Interface chemistry of a minibinder against a MarR-type protein

The target is an HTH marR-type domain-containing protein from a Marinimicrobia bacterium, and the sequence used here may represent one domain of it. Its binding site is largely helical, with some contribution from loops.

The target sequence is: MDFGELLNELAVSLSALHRRDICKKGETLSLCFMLSSIQNKGIQMSSLAYKLGVDNSTLTRLVENLERKQLAFRQRDEADKRIINVFLTKGGEELMLQFSKRIESLGKKIFEDISIDKRESVKEALELVLWCLTRERMYRK

The starting design, a 63-residue minibinder, is: MSELEKKFKKALKESKFSESSKEFAYEFFKETNGDEEKIKKLIEFVEFMDNLAERKKKIKKKK

Modelled complex:
Amino acid sequence: MDFGELLNELAVSLSALHRRDICKKGETLSLCFMLSSIQNKGIQMSSLAYKLGVDNSTLTRLVENLERKQLAFRQRDEADKRIINVFLTKGGEELMLQFSKRIESLGKKIFEDISIDKRESVKEALELVLWCLTRERMYRK
Amino acid sequence: MSELEKKFKKALKESKFSESSKEFAYEFFKETNGDEEKIKKLIEFVEFMDNLAERKKKIKKKK
Repeated sequence: MDFGELLNELAVSLSALHRRDICKKGETLSLCFMLSSIQNKGIQMSSLAYKLGVDNSTLTRLVENLERKQLAFRQRDEADKRIINVFLTKGGEELMLQFSKRIESLGKKIFEDISIDKRESVKEALELVLWCLTRERMYRK
Repeated sequence: MSELEKKFKKALKESKFSESSKEFAYEFFKETNGDEEKIKKLIEFVEFMDNLAERKKKIKKKK
């Protein structure tokens, strides 16, 4: 099987499972990915755009939507006022933790189908793939 | 060695990545050739993955 096609099918399958098991009615993949990517310490707008693979104008619209839902807010960085950071509200953090719990629950179900003697090697293989994807995104931009 | 380089190496060493993954990540670090913006992105990635473990603790700590 072609490796690129395998990666594409993983993305499709993971997206479908996110919609079925992680998102509730009215919650989109975008909402889940946005809230999952904003740390308690906040994240710079540029770093969040990079992490999500969107341009700055697209990210601005996504953050504005979170602000309208009272899930996030923007604040100018104290050390460098040209930097704008995004933070979760208390409600945003609560929803992010709900997503995280559902993500962990799904992962456990999938991982339990893997034979015990192969679990470490499968996890290691996924880590290596993740590092390769991270390298591809960083060096060929 | 710069402070960013020391920060990355420490973060990677303390991470829960497998040893083979850490070796692979260290090769990526060497490819940055001291580029501070690239090293910051690597640090952000490692720190994000470590933060996922903190989410797990918060979920288990309820009540």

All structures and changes in binding described here are computational predictions, and none has been confirmed by measurement.

In the starting model, the binder's second helix and the loop before it lie along the target from E124 to Y139, a stretch of acidic, nonpolar and basic residues that includes E127, W131 and R135. The binder's third helix shares this surface and continues past target Q39 and K51 to the region around L97 and K101. Each step applies mutations to the current lead, the best design so far, and is judged against it.

With F17L/F48V, the first step, predicted engagement with the target fades sharply. Binder F17 lies against target E127 and W131, whereas leucine only grazes W131. In the third helix, F48 rests on target Q39 and K51, and valine finds no steady partner. Both replacements remain hydrophobic, which suggests that the reach of the rings matters, although their effects cannot be separated.

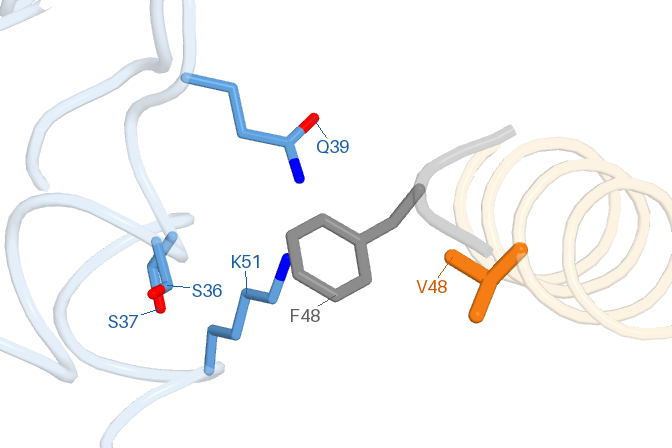
F48V near target S36, S37, Q39 and K51, with the old side chain in gray, the new one in orange and target residues in blue. These views use one predicted model apiece and draw its polar contacts as dashes; the text counts only contacts that most of the models share.

In simulations of the complex, F17N/E31Q is predicted to bind far less favorably than the current lead. Asparagine gives up most of the packing of F17, and neighboring binder S18 loses its backbone hydrogen bond to target E127. Glutamine at position 31 hydrogen-bonds to target R135 but, being neutral, cannot keep the glutamate's salt bridge, and it leaves target Y139.

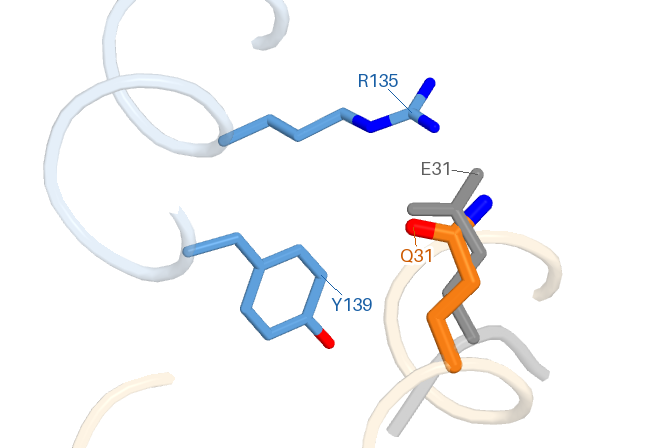
E31Q beside target R135 and Y139.

In A25K/T32V, the interaction is predicted to be greatly weakened. Lysine touches target W131 as alanine does, but binder F17 loses its hold on E127 and W131, perhaps because the longer side chain crowds that region. Position 32 loses its backbone hydrogen bond with target Y139 and makes no lasting contact.

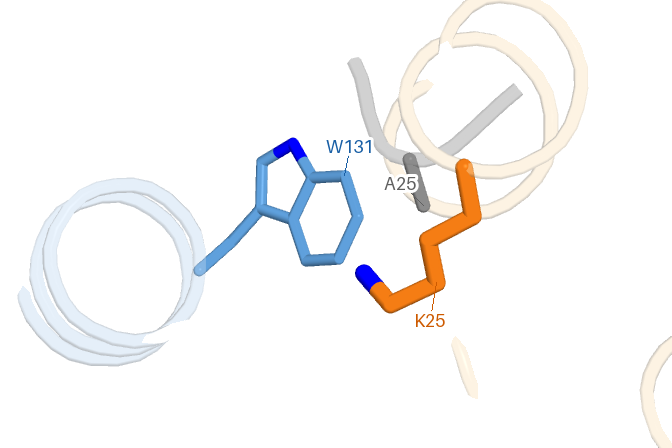
A25K beside target W131.

Engagement is expected to fall steeply with F45L/I59V. Leucine meets the same target residues as F45, namely L130, W131 and T134, but binder M49 comes away from L130. Valine at position 59 trades target S100 and K101 for L97. Smaller side chains may fill these surfaces less completely, though the contacts hardly account for so large a decline.

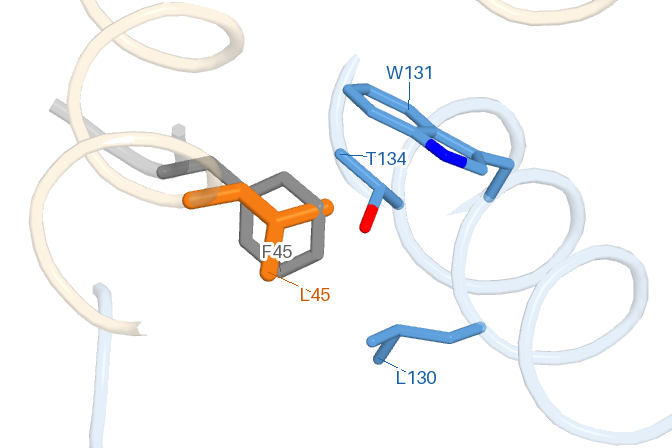
F45L against target L130, W131 and T134.

The modelled V46W/N51H variant binds much less favorably than the current lead. Binder V46 sits against target W131, while the far larger tryptophan makes no stable target contact, possibly because it cannot fit the same space. Histidine at position 51 stays on target Q39 but lacks the hydrogen bond that asparagine makes there.

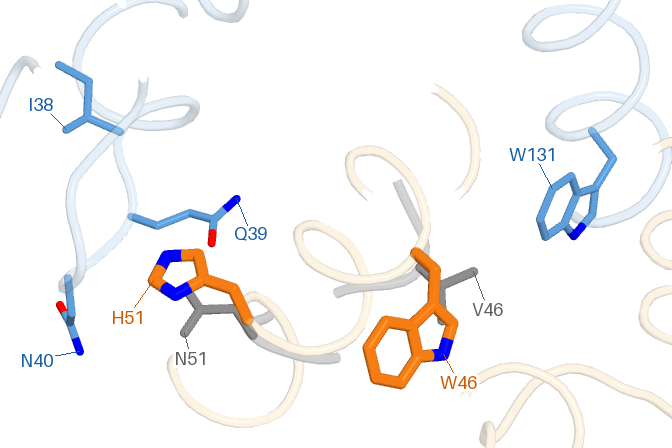
N51H and V46W with target I38, Q39, N40 and W131.

For K41P/I59V, the computed interaction is much weaker. Binder K41 spans target Y50 and M138, and proline retains only M138. Proline also lacks a backbone amide hydrogen and may distort the third helix. V59 again shifts from target S100 and K101 to L97, and binder N51 loses its hydrogen bond to target Q39.

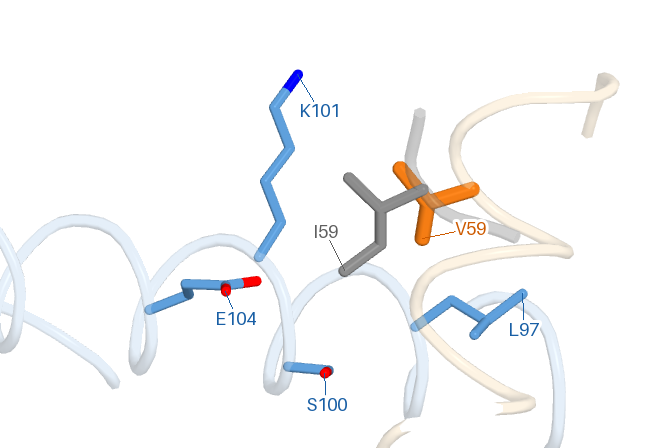
I59V among target L97, S100, K101 and E104.

The F17A/E31K variant's predicted engagement drops a great deal. The binder cannot be placed on the target with confidence, so only the original contacts offer an explanation. Alanine removes the ring that lies on target E127 and W131, and lysine puts a positive charge where glutamate pairs with target R135, plausibly turning attraction into repulsion.

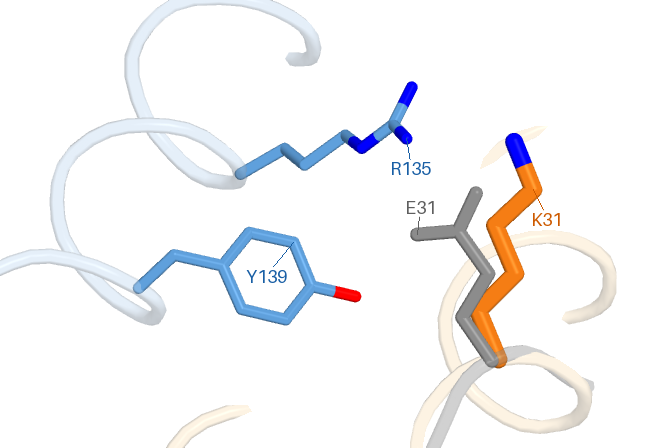
E31K with target R135 and Y139.

In simulations, K16F/L42F is predicted to bind less favorably than the current lead. Loop position 16 only brushes target E127 with either side chain. Phenylalanine at position 42 extends the leucine's contact with target M138 to W131 and T134, but farther along the helix binder N51 loses its hydrogen bond to target Q39 and binder K58 leaves target L97. Added bulk in one place may unseat the helix elsewhere.

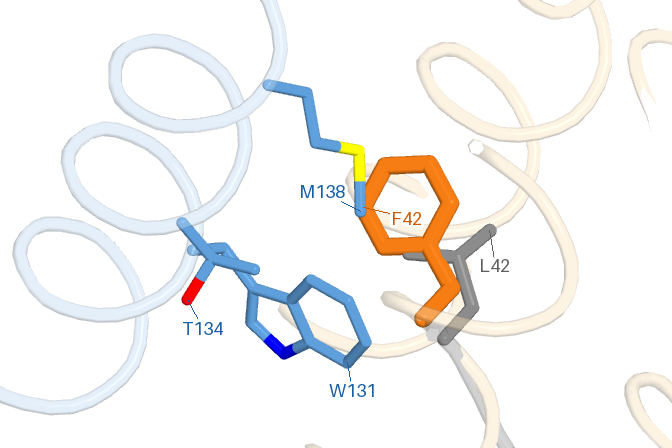
L42F against target W131, T134 and M138.

In F24H/A25V, the interaction is expected to be severely weakened. No reliable arrangement of the complex emerges. In the lead, F24 covers target L128, W131 and C132, and A25 adjoins W131. Histidine may be too polar for this patch, or the branched valine too bulky beside the tryptophan.

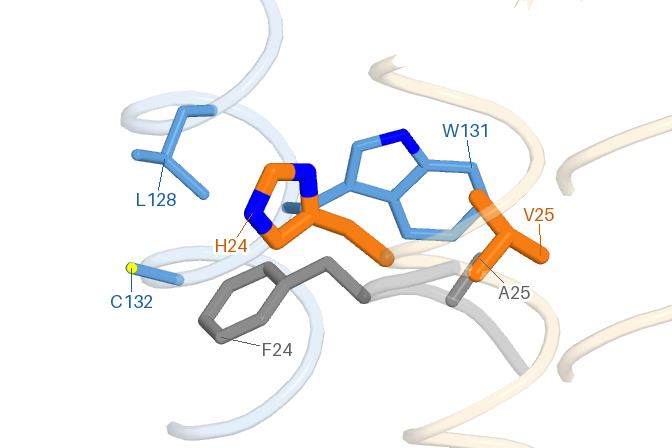
F24H and A25V with target L128, W131 and C132.

With F24Y/N51Y, engagement is expected to intensify. Y24 preserves the packing on target L128, W131 and C132, while Y51 rests on target Q39 without the asparagine's hydrogen bond, so that bond appears dispensable. Binder F8 now reaches target W131, and binder R55 gains a hydrogen bond to target S100, although some packing on target S36 and L97 is lost. Neither tyrosine can be credited alone, and both pass into the new lead.

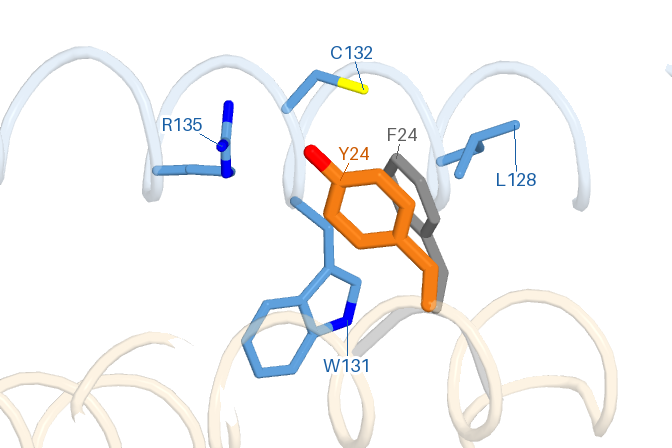
F24Y near target L128, W131, C132 and R135.

In the simulated complex, Y24L/K56A is predicted to bind more favorably than the current lead. L24 keeps only target L128, and binder F28 takes up contact with C132 while leaving T134 and M138. Alanine at position 56 largely gives up the lysine's contact with target E104. The contacts do not readily explain the gain, but position 24 evidently needs no aromatic ring. Both mutations are carried forward.

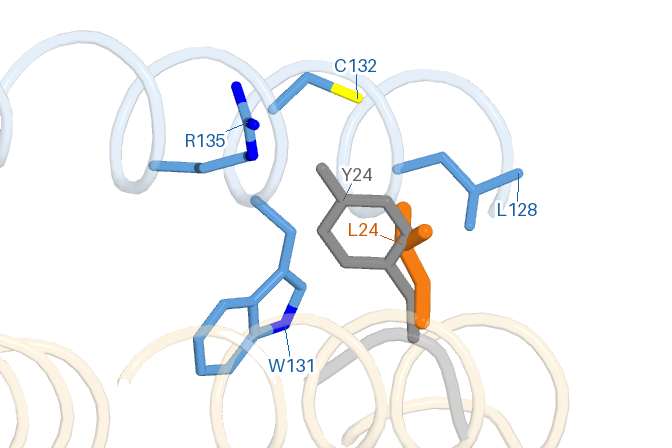
Y24L near target L128, W131, C132 and R135.

The predicted interaction is weakened in A25G/F28L/F48H. Glycine scarcely reaches target W131, on which alanine rests, and is also a poor helix former. L28 retains target W131 and R135 but loses C132. H48 hydrogen-bonds to target Q39 and K51, yet surrenders the phenylalanine's packing on S37 and Q39. The new polar bonds apparently do not offset the combined losses.

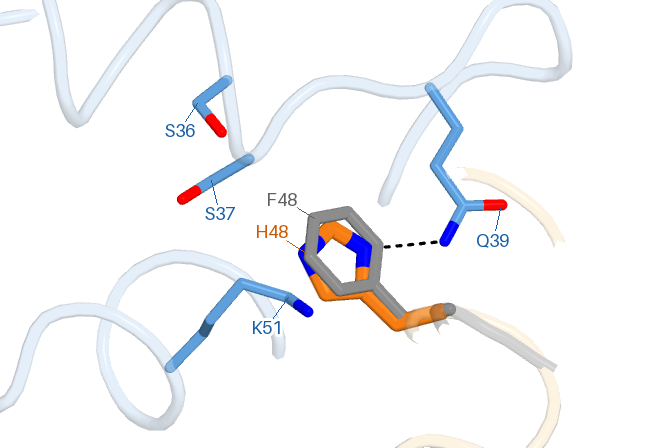
F48H beside target S36, S37, Q39 and K51.

Computed engagement fades with K38E/E47L. Position 38 stays on target M138 despite its reversed charge, whereas leucine at position 47 abolishes a salt bridge to the target's K41 and finds nothing in its place. That lost ion pair is the most visible explanation, though the charge reversal may also contribute.

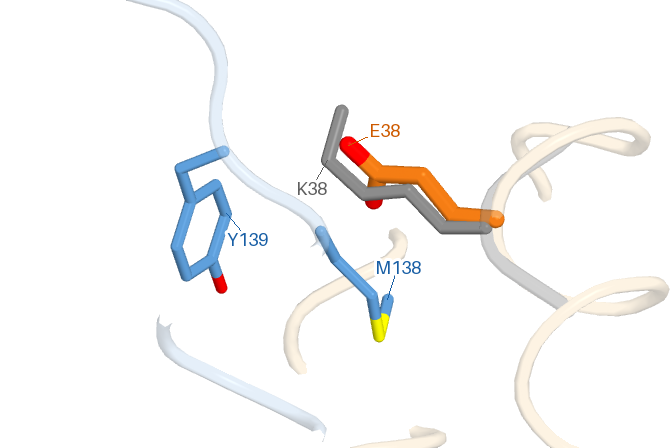
K38E beside target M138 and Y139.

When modelled, E31R/F48L binds far less favorably than the current lead. Arginine at position 31 replaces the salt bridge to target R135 with a close approach of two positive charges. Leucine at position 48 only skims target Q39 and K51, where phenylalanine covers both along with S37. Repulsion and reduced packing probably act together.

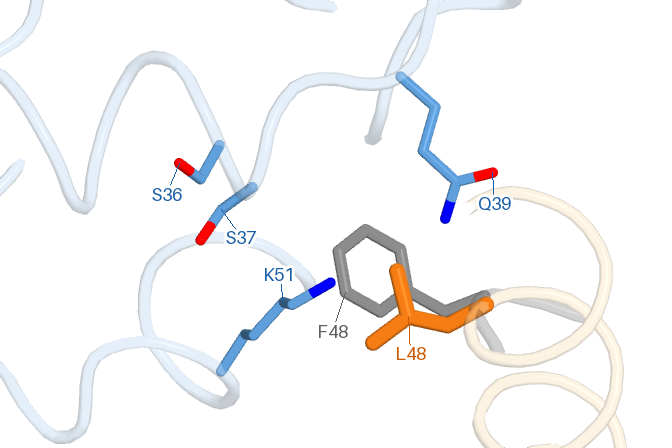
F48L beside target S36, S37, Q39 and K51.

In L12V/E31D, the computed interaction is greatly weakened. Binder L12, in the first helix, has only marginal contact with target W131, and valine loses it. Aspartate keeps the salt bridge to target R135. These small differences leave the result unexplained, although the shorter acid might strain the pairing, or valine might disturb the binder's own fold.

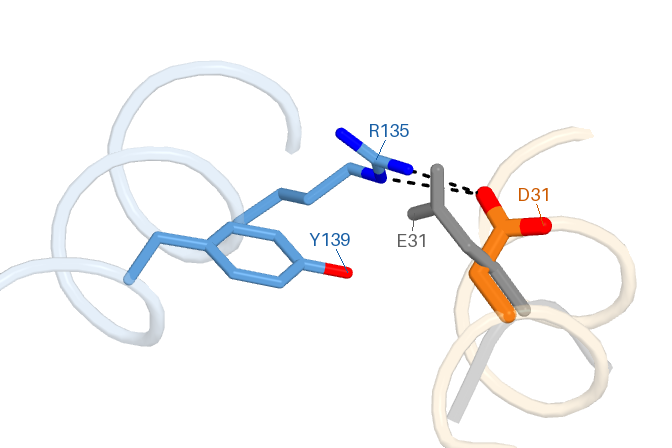
E31D beside target R135 and Y139.

The A25W/K63Y variant's engagement is expected to decline sharply. Tryptophan reaches target T134 as well as W131, but binder F17 loses W131, binder L24 loses target L128, and binder S20 loses a hydrogen bond to target E124. At the C terminus, tyrosine rests on target K101 and removes a like-charge encounter. As with lysine, a large residue at position 25 seems to displace its neighbors.

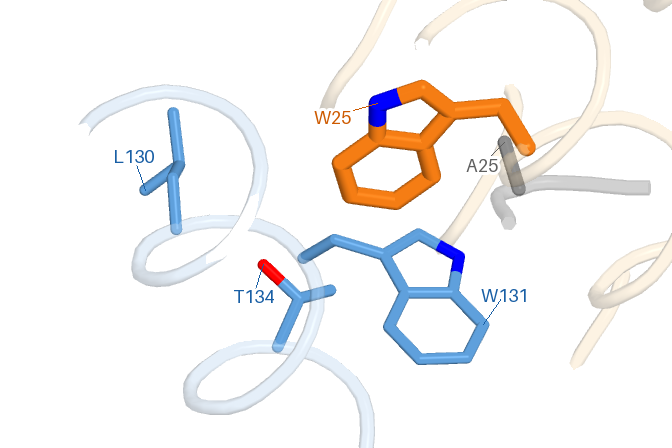
A25W against target L130, W131 and T134.

In simulations, E31F/F48Q is predicted to bind much less favorably than the current lead. Phenylalanine at position 31 lies against target R135 but offers no countercharge. Glutamine at position 48 hydrogen-bonds to target Q39 and touches K51, without the ring's broader coverage of S37 and Q39. Both sites remain in contact, apparently with less suitable chemistry at one or both.

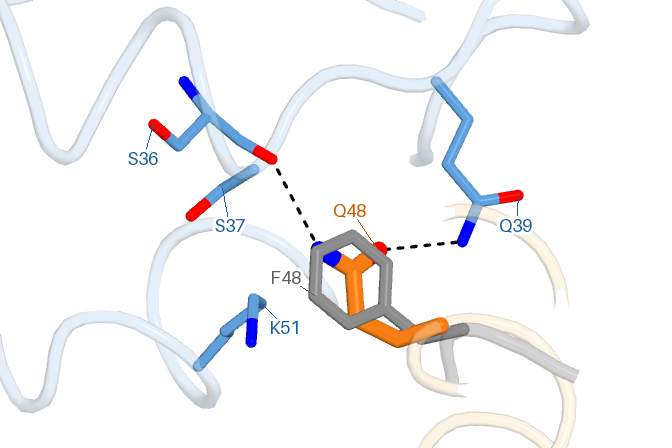
F48Q beside target S36, S37, Q39 and K51.

In S18F/S21A/K38L, the interaction is predicted to be strengthened. Both serines give up side-chain hydrogen bonds to target E127, but F18 keeps the backbone bond and spreads across target E120, K123, E124 and E127, presumably using the nonpolar stems of these charged residues. A21 makes only light contact. L38 adds target Y139 to its packing on M138, and binder K41 gains a hydrogen bond to the M138 backbone. Broader packing may outweigh the lost bonds, and the mutations are retained as a group.

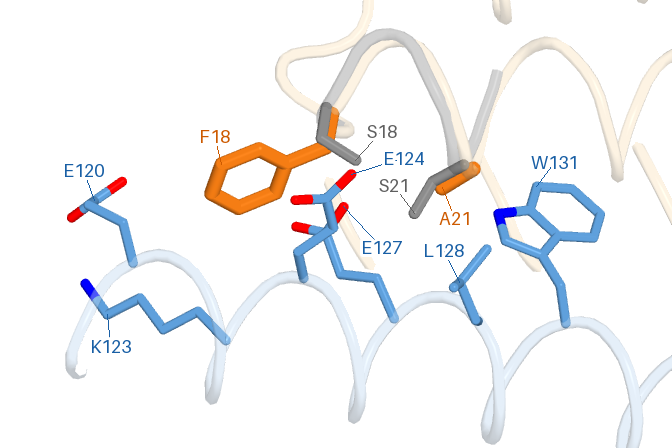
S18F and S21A with target E120, K123, E124, E127, L128 and W131.

This last variant is the best design overall. It carries S18F/S21A/F24L/K38L/N51Y/K56A relative to the starting design and is predicted to bind far better, with a confidently modelled interface.

Its sequence is: MSELEKKFKKALKESKFFESAKELAYEFFKETNGDEELIKKLIEFVEFMDYLAERAKKIKKKK

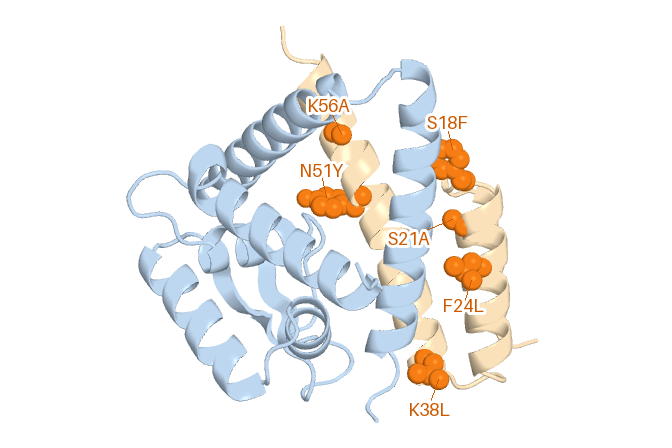
The final complex, with the target in pale blue, the binder in pale orange and side chains that differ from the start as orange spheres.

Because every step combines mutations, the preferences of individual positions remain inferences. The predictions favor a fitted hydrophobic surround for target W131, supplied by binder F8, F17, A25, F28, F45 and V46. Within it they favor phenylalanine at positions 17, 28 and 45, alanine at 25 and a compact side chain at 46. Leucines at 24, 38 and 42 cover the flanking target residues L128 and M138, while an aromatic residue at 18 extends the interface toward target E120 and K123.

Beyond this center, the models favor glutamate at binder positions 31 and 47, paired with target R135 and K41 respectively. Along the third helix they favor F48 across target S37, Q39 and K51, accommodate Y51 on Q39, and retain R55 and I59 near target S100. The less favored designs are those that shrink the rings at 17, 28, 45 or 48, replace A25, enlarge positions 42 or 46, put proline in the third helix, or alter either of those glutamates. Above all, the predictions favor side chains that fit without dislodging their neighbors, with acidic partners kept opposite target R135 and K41.